The binder covered a mostly helical patch of hydroxysteroid dehydrogenase-like protein 2 from Bacteroidota, where phenylalanine, methionine and leucine side chains lay beside a few polar groups.

Target sequence: MNVREFLMDLPSKISPEAIEGKESLFHFLISGEEGGNFTARIKDGKAEVIEGLEDEPKCVIKTSDSVFSKILSGKQNPQMAVFTGKLKISNLSEMMKFAKVLGLM

Starting nanobody (VHH): QVQLQESGGGLVQAGGSLRLSCAASGYSISTDSFAWYRQAPGKEREFVAAIDTGGDTEYADSVKGRFTISRDNAKNTVYLQMNSLKPEDTAVYYCAALSTRGGRLNMYWGQGTQVTVSS

The two are predicted to dock like this:
Amino acid sequence: MNVREFLMDLPSKISPEAIEGKESLFHFLISGEEGGNFTARIKDGKAEVIEGLEDEPKCVIKTSDSVFSKILSGKQNPQMAVFTGKLKISNLSEMMKFAKVLGLM
Amino acid sequence: QVQLQESGGGLVQAGGSLRLSCAASGYSISTDSFAWYRQAPGKEREFVAAIDTGGDTEYADSVKGRFTISRDNAKNTVYLQMNSLKPEDTAVYYCAALSTRGGRLNMYWGQGTQVTVSS
Repeated sequence: MNVREFLMDLPSKISPEAIEGKESLFHFLISGEEGGNFTARIKDGKAEVIEGLEDEPKCVIKTSDSVFSKILSGKQNPQMAVFTGKLKISNLSEMMKFAKVLGLM
Repeated sequence: QVQLQESGGGLVQAGGSLRLSCAASGYSISTDSFAWYRQAPGKEREFVAAIDTGGDTEYADSVKGRFTISRDNAKNTVYLQMNSLKPEDTAVYYCAALSTRGGRLNMYWGQGTQVTVSS
């Protein structure tokens, strides 16, 4: 699974009901040739993802393109990736609120 | 309240073995993933080993083949069997749990147990 394509297509796959009344901002720092830096914003029942880092994030997610791809395809346990430092999450509580929506659960 | 308590540390000669225990109280460990970390003086805390709820494990390269993490849910305890110990294994060893109890994701830490390996 291509990480860039997944993140950029994410707003089209999120139901407004899943994020209704919720607000957050995430930075994704994905290393590797198929990675990149992304901002995901959730506000007013809408999600948007842009390439680049904008605004002040509530949570920063740092990992590699290969690790993220494996997590998305179910080949890497995300909790084990956190323990080993392969997945770094600056705000576990915030990530947990949106983990399913962001493809990390 | 969740508490993790390490035990089993001590002084051992190089080449020897120790078994660390991480006893949990205040809850059942069956739904949690666990890891051991260690911190030597003047160094940052580093990952040693992890075990998930299904028993799958991961290890730092420096300990593979020498250390084994395991869990016994009936005894509410996680273990680290350390064989072929080297002086560079000297550190305070910490148990950590990643728990989803109460619908929240939290990491809990023990107080640590000292392991000293003499040459």

All structures and binding outcomes were computed, and none was checked by experiment. Numbering runs sequentially along each chain, without an antibody scheme.

At the start, target Phe83 was surrounded by binder Ser33, Ala35, Tyr37, Phe47, Ala50, Leu98 and Met107. Binder Ser33 and Asp52 hydrogen-bonded to target Gln79 and Asn77, respectively, and binder Glu58 formed a salt bridge with target Lys86. A script chose the binder swaps, and each step was built on and compared with the best design so far.

## Step 1: S33N+L98F+R101L

In silico, the S33N+L98F+R101L variant's affinity improved over the starting design, and all three swaps were kept. In CDR3, Phe98 retained leucine's contacts with target Gln79 and Phe83 and also reached Val82, plausibly because its ring covered more nonpolar surface. Binder Asn33 preserved serine's contacts, and position 101 stayed off the interface. Elsewhere, binder Asp52 lost its bond to target Asn77, and binder Leu105 left target Leu92. No swap could be credited alone.

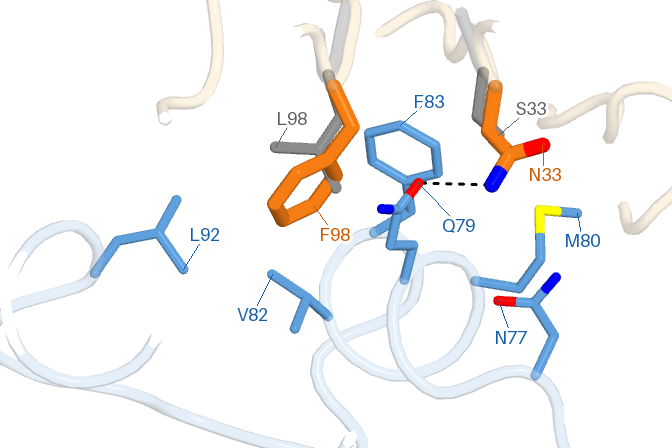
L98F and S33N near target Asn77, Gln79, Met80, Val82, Phe83 and Leu92, with old side chains gray, new ones orange and target residues blue. The close-ups each come from a single predicted structure, whose polar contacts are dashed; the description keeps to bonds found in a majority of the models.

## Step 2: F34H

The predicted effect of F34H on binding was a reduction, and the swap was dropped. Both side chains only grazed target Phe83, so contacts did not explain the loss. This CDR1 position usually faces a nanobody's core, where the more polar histidine may have fitted its surroundings less well.

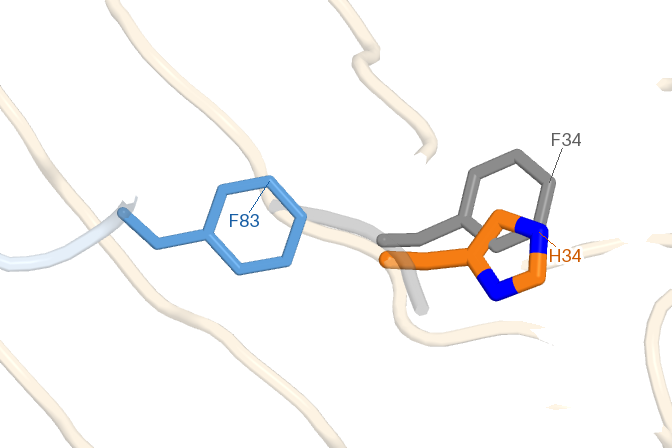
F34H beside target Phe83.

## Step 3: N33F+E58D+A97V

Our model estimated that N33F+E58D+A97V greatly diminished binding, and the set was discarded. No reliable pose emerged. Phenylalanine could not supply binder Asn33's side-chain hydrogen bond to target Gln79, and aspartate shortened a side chain that had rested on target Thr84. Binder Ala97 had been marginal to the interface.

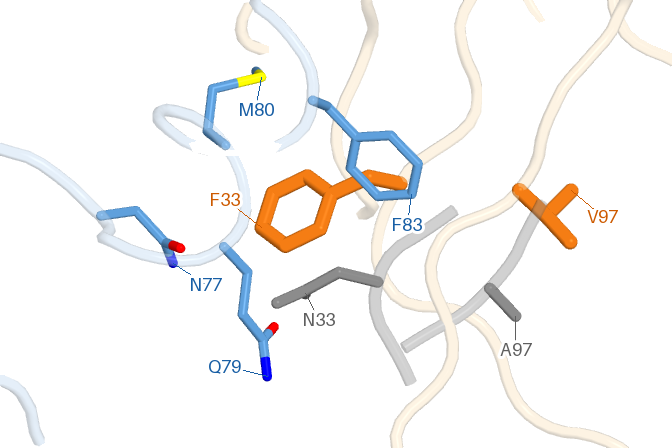
N33F and A97V with target Asn77, Gln79, Met80 and Phe83.

## Step 4: E58Y+L105H+N106F

The E58Y+L105H+N106F variant's modelled binding was far weaker than that of the best design so far, which stood. Binder Glu58 had contacted target Thr84, and binder Leu105 target Met96, while binder Asn106 had no steady partner. Histidine may have been a poor match for nonpolar methionine, but the new placement was too uncertain to tell.

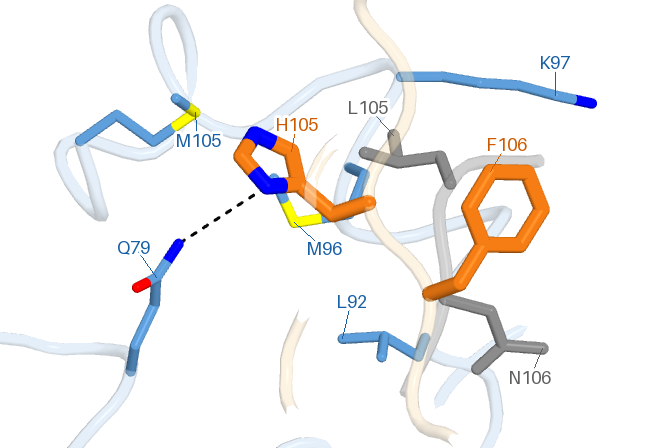
L105H and N106F with target Gln79, Leu92, Met96, Lys97 and Met105.

## Step 5: A50W+F98R+L105I

Predicted affinity after A50W+F98R+L105I was sharply reduced, and the variant, lacking a dependable pose, was rejected. Binder Ala50 had fitted against target Met80 and Phe83, probably leaving little room for tryptophan. Arginine put a charge where binder Phe98 had met largely nonpolar surface. Either could have outweighed the milder swap beside target Met96.

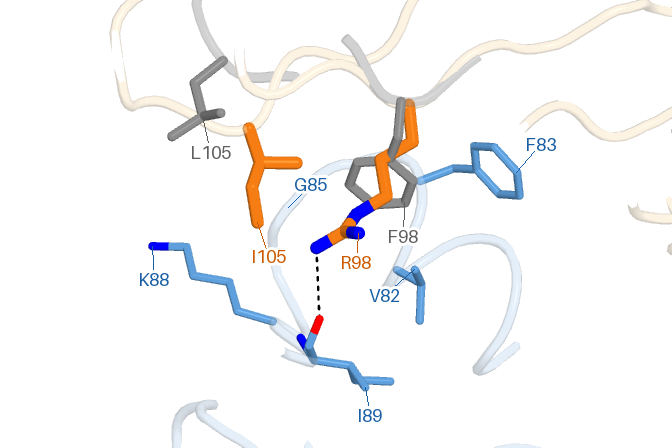
F98R and L105I, with the old binder overlaid on the new pose, near target Val82, Phe83, Gly85, Lys88 and Ile89.

## Step 6: M107L

In silico, the M107L variant's affinity improved, and the swap was carried forward. Leucine at this CDR3 position lay against target Phe83 and Leu92, just as methionine had. With the partners unchanged, the gain may have come from a less flexible hydrophobic side chain that fitted the same surface more readily.

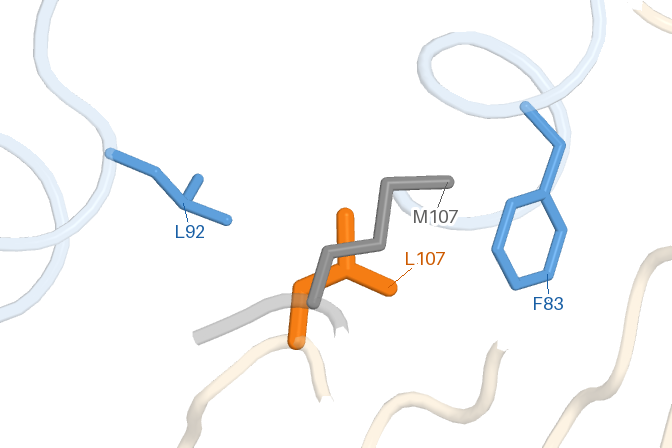
M107L with target Phe83 and Leu92.

## Step 7: F34H

The computed effect of F34H, now alongside binder Leu107, was again a reduction in binding, and it was not kept. Position 34 still only brushed target Phe83. Binder Asn33 gained packing against target Gln79, and binder Glu58 against target Met80, so added contacts did not guarantee a better prediction.

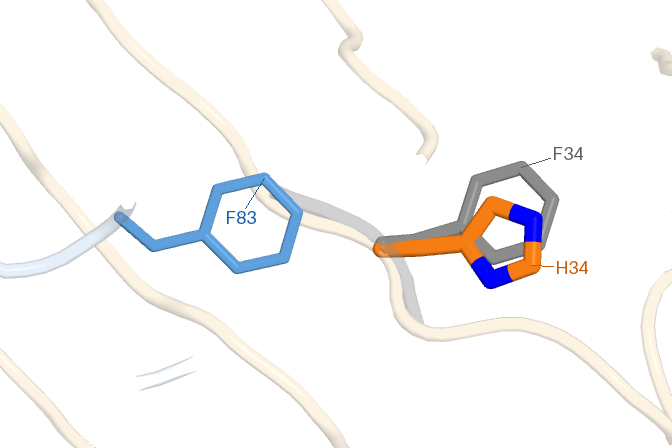
F34H next to target Phe83.

## Step 8: N33L+F34I+R104L

Our model estimated that N33L+F34I+R104L severely diminished binding, and the swaps were dropped. The binder could not be placed reliably. Leucine removed the amide that had bonded to target Gln79, binder Arg104 had lain against target Met96 and Lys97, and isoleucine may have altered packing beneath CDR1. These effects could not be separated.

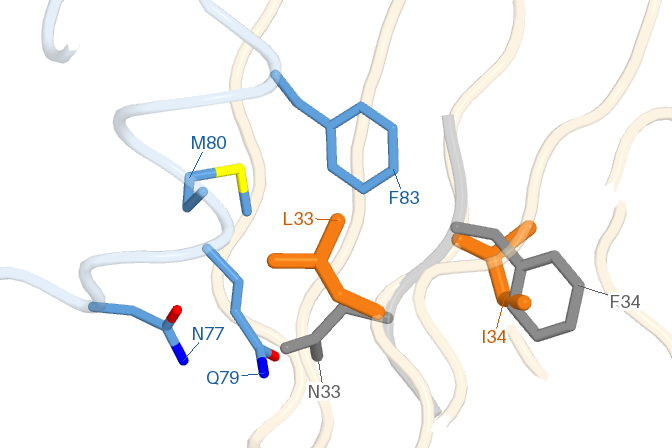
N33L and F34I with target Asn77, Gln79, Met80 and Phe83.

## Step 9: I51D+R104W+L107M

Predicted binding of the I51D+R104W+L107M variant was far weaker, and it was discarded with its pose unresolved. Binder Met107 had supported a defined interface earlier, so the other swaps were likelier causes. Aspartate added charge at a normally inward-facing CDR2 position, and tryptophan replaced the flexible arginine beside target Met96 and Lys97.

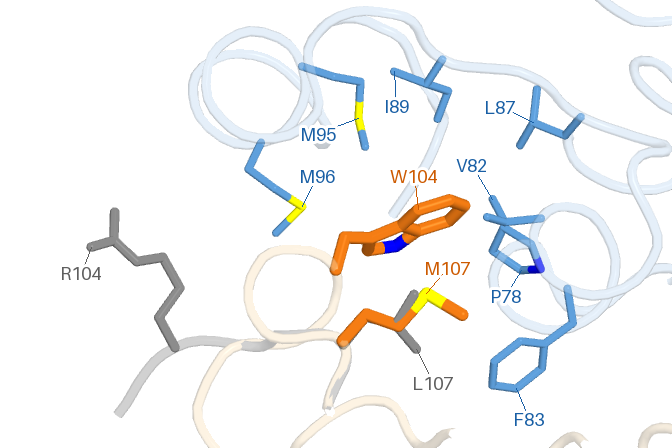
R104W and L107M, with the old binder overlaid on the new pose, near target residues including Val82, Phe83, Met95 and Met96.

## Step 10: N33L+I51V+A96V

Computed affinity after N33L+I51V+A96V was greatly reduced, leaving the best design so far unchanged. Binder Ile51 and Ala96 had only skimmed target Met80 and Phe83, respectively. Losing the hydrogen bond to target Gln79 was again a plausible cause, although no trustworthy pose was available to check.

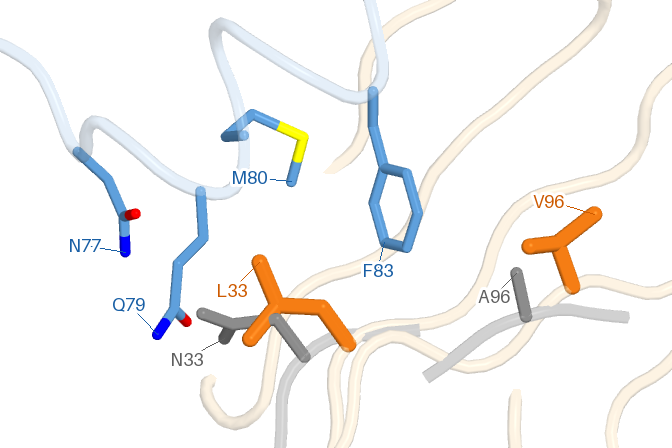
N33L and A96V with target Asn77, Gln79, Met80 and Phe83.

## Step 11: G54D

The predicted effect of G54D on binding was a large reduction, so glycine stayed. Neither residue made steady contact with the target, which left the result unexplained by contacts. Glycine permits backbone angles that other residues disfavor, and the CDR2 turn may have needed that freedom or tolerated the added charge poorly.

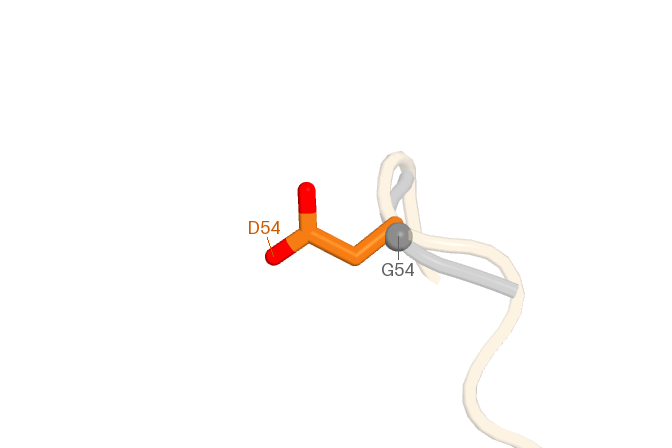
G54D, with no target residue close enough to draw.

## Step 12: N33M+F34V+R104K

Our model estimated that N33M+F34V+R104K greatly diminished binding, and the set was rejected without a credible pose. Lysine conserved the positive charge at binder position 104, but methionine could not reproduce the amide's bond to target Gln79. The smaller valine may also have left a gap beneath CDR1.

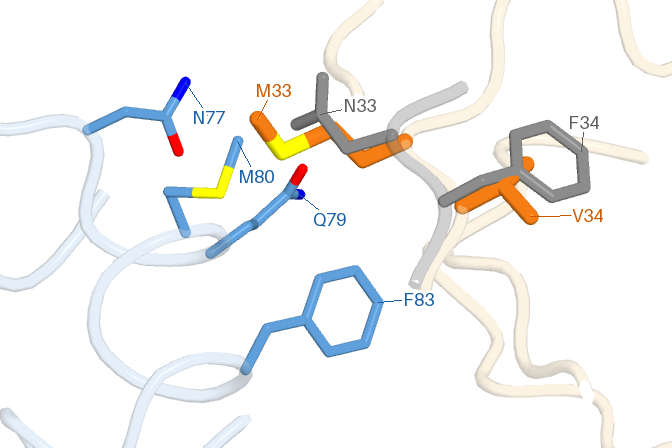
N33M and F34V with target Asn77, Gln79, Met80 and Phe83.

## Step 13: D32A+F34H+S99V

In silico, the D32A+F34H+S99V variant's affinity improved, making it the best design so far. Binder positions 32 and 99 had no steady target contact before or after, His34 only grazed target Phe83, and binder Leu107 lost its packing on that ring. Contacts therefore did not explain the gain. Because F34H alone had twice been unfavorable, the two nonpolar replacements may have reshaped the loops or helped accommodate histidine.

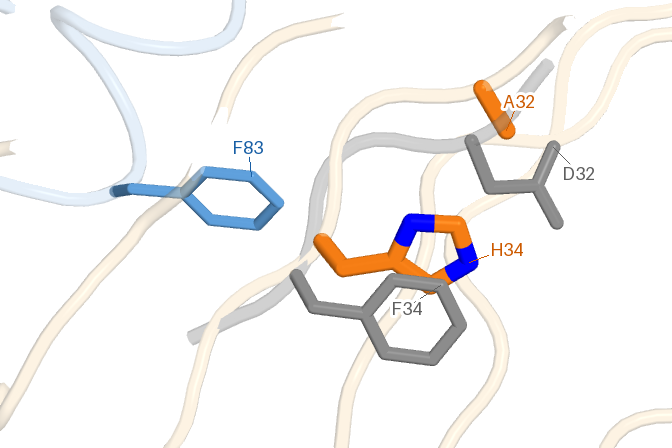
F34H and D32A with target Phe83.

## Step 14: N33T+I51R+L107Y

Modelled binding of the N33T+I51R+L107Y variant was weaker, and it was not retained. Binder Thr33 kept the hydrogen bond to target Gln79 and packed more widely, while binder Tyr107 still met target Leu92. Binder Glu58 and Ala96 also gained contacts. The cost may have lain in accommodating the bulkier tyrosine or the charged Arg51, which hardly reached target Met80.

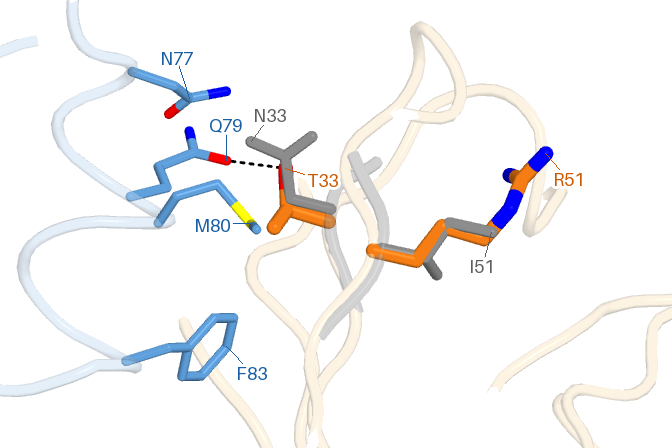
N33T and I51R with target Asn77, Gln79, Met80 and Phe83.

## Step 15: H34Q+D56S+F98L

Predicted affinity after H34Q+D56S+F98L was sharply reduced, and the swaps were dropped. Binder Phe98 had by now spanned target Gln79, Val82, Phe83, Met96 and Met105, whereas leucine reached neither methionine. Binder Leu107 also lost target Leu92, although binder Asn33 and Glu58 gained packing. Positions 34 and 56 stayed peripheral, making reduced hydrophobic coverage a likely but unisolated cause.

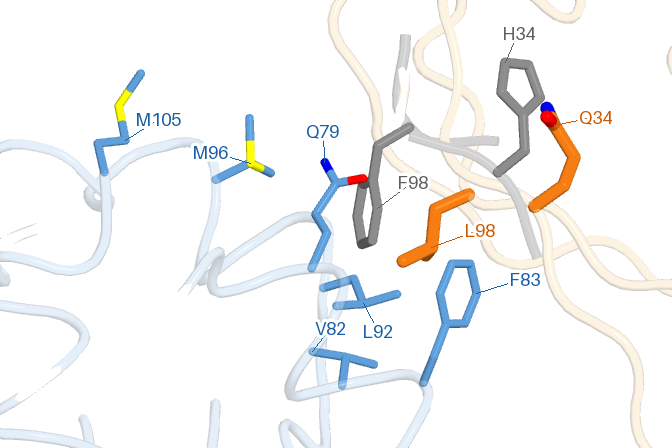
F98L and H34Q with target Gln79, Val82, Phe83, Leu92, Met96 and Met105.

## Step 16: N33L+F98I+N106T

The computed effect of N33L+F98I+N106T on binding was a large reduction, and the variant was set aside. It had no reliable placement. The swaps removed both the amide that bonded to target Gln79 and the broadly packed CDR3 ring, which probably mattered more than replacing binder Asn106, a residue without a steady partner.

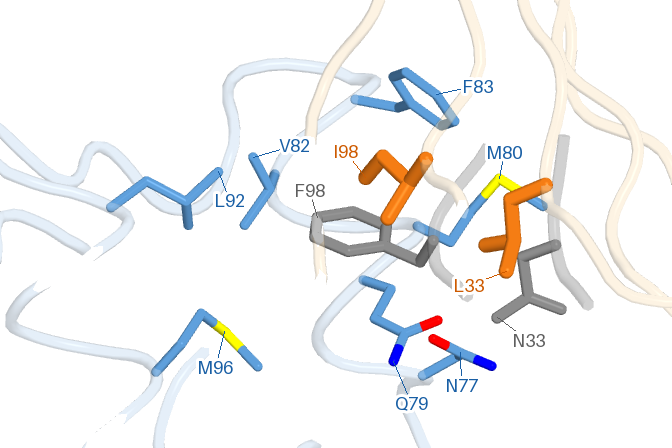
F98I and N33L with target Asn77, Gln79, Met80, Val82, Phe83, Leu92 and Met96.

## Step 17: N33Y+A35I+N106Y

Our model estimated that N33Y+A35I+N106Y severely diminished binding, and none of the swaps was kept. Binder Asn33 had engaged target Gln79 and Met80, and binder Ala35 had sat directly against target Phe83. Larger side chains may have crowded that space, though the resulting pose was too doubtful to interpret.

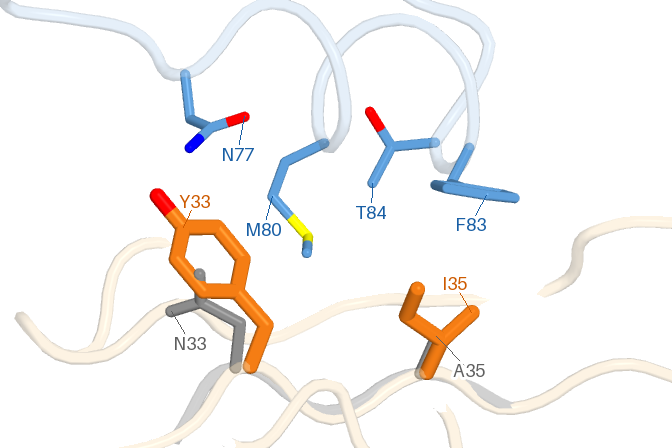
N33Y and A35I, with the old binder overlaid on the new pose, near target Asn77, Met80, Phe83 and Thr84.

## Step 18: I51V

The I51V variant's predicted binding was on par with that of the best design so far, and isoleucine was retained. Both branched, nonpolar side chains only skimmed target Met80. This tolerance suggested that the loss in step 10 owed more to N33L, A96V or both.

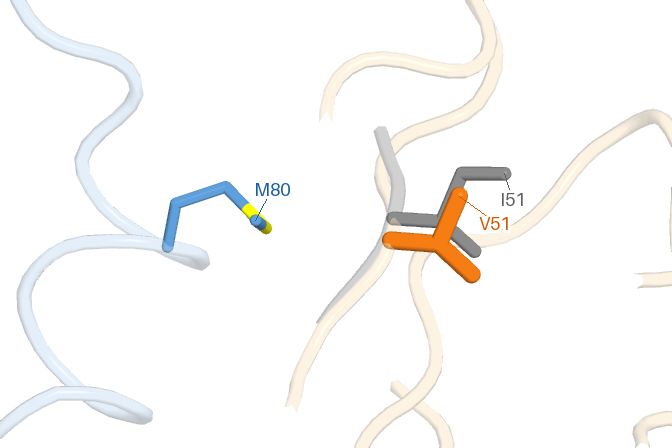
I51V beside target Met80.

## Step 19: A96V+F98V+N106S

Computed affinity after A96V+F98V+N106S was greatly reduced, and the set was discarded. Binder Val98 kept target Gln79 and Phe83 but lost Val82, Met96 and Met105, and target Met80 exchanged contact with binder Asn33 for Glu58. The other swapped positions contributed little contact before or after, again pointing tentatively to the missing ring.

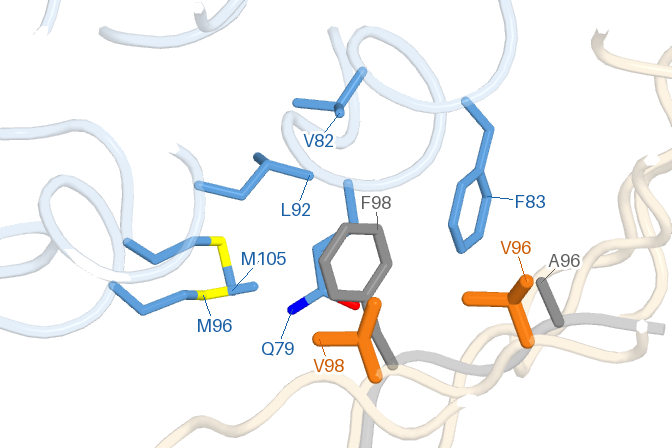
F98V and A96V with target Gln79, Val82, Phe83, Leu92, Met96 and Met105.

## The final design and what the target favored

The best design overall came from step 13 and carried D32A+S33N+F34H+L98F+S99V+R101L+M107L. Its predicted binding was far better than that of the start, and its interface was modelled with confidence.

Final sequence: QVQLQESGGGLVQAGGSLRLSCAASGYSISTANHAWYRQAPGKEREFVAAIDTGGDTEYADSVKGRFTISRDNAKNTVYLQMNSLKPEDTAVYYCAAFVTLGGRLNLYWGQGTQVTVSS

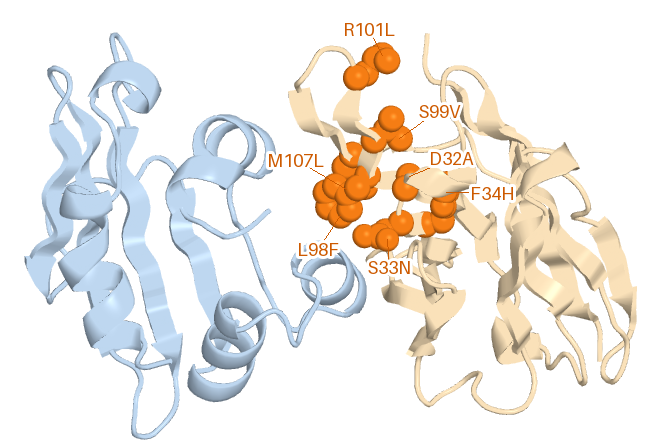
The whole final complex, with the target pale blue, the binder pale orange and side chains that differ from the start as orange spheres.

The predictions favored a binder that enclosed target Phe83 with small residues, Ala35 and Ala50, and framework aromatics, Tyr37 and Phe47. The aromatics were never varied, and Tyr37 also hydrogen-bonded to the backbone of target Phe83. In CDR3, the preferred residues were a broad aromatic Phe98 across the nonpolar patch and Leu107 against target Leu92, with binder Leu105 covering target Met96 and Met105. A compact polar residue at binder position 33 supplied the hydrogen bond to target Gln79, while binder Asp52 and Glu58 rested on target Met80 and Thr84.

The predictions argued against large or nonpolar side chains at binder position 33, bulk at 35 or 50, charge at 51, and smaller or charged residues at 98, although all of this evidence came from combined swaps. They also favored keeping binder Gly54, where aspartate alone was very costly despite making no steady contact with the target.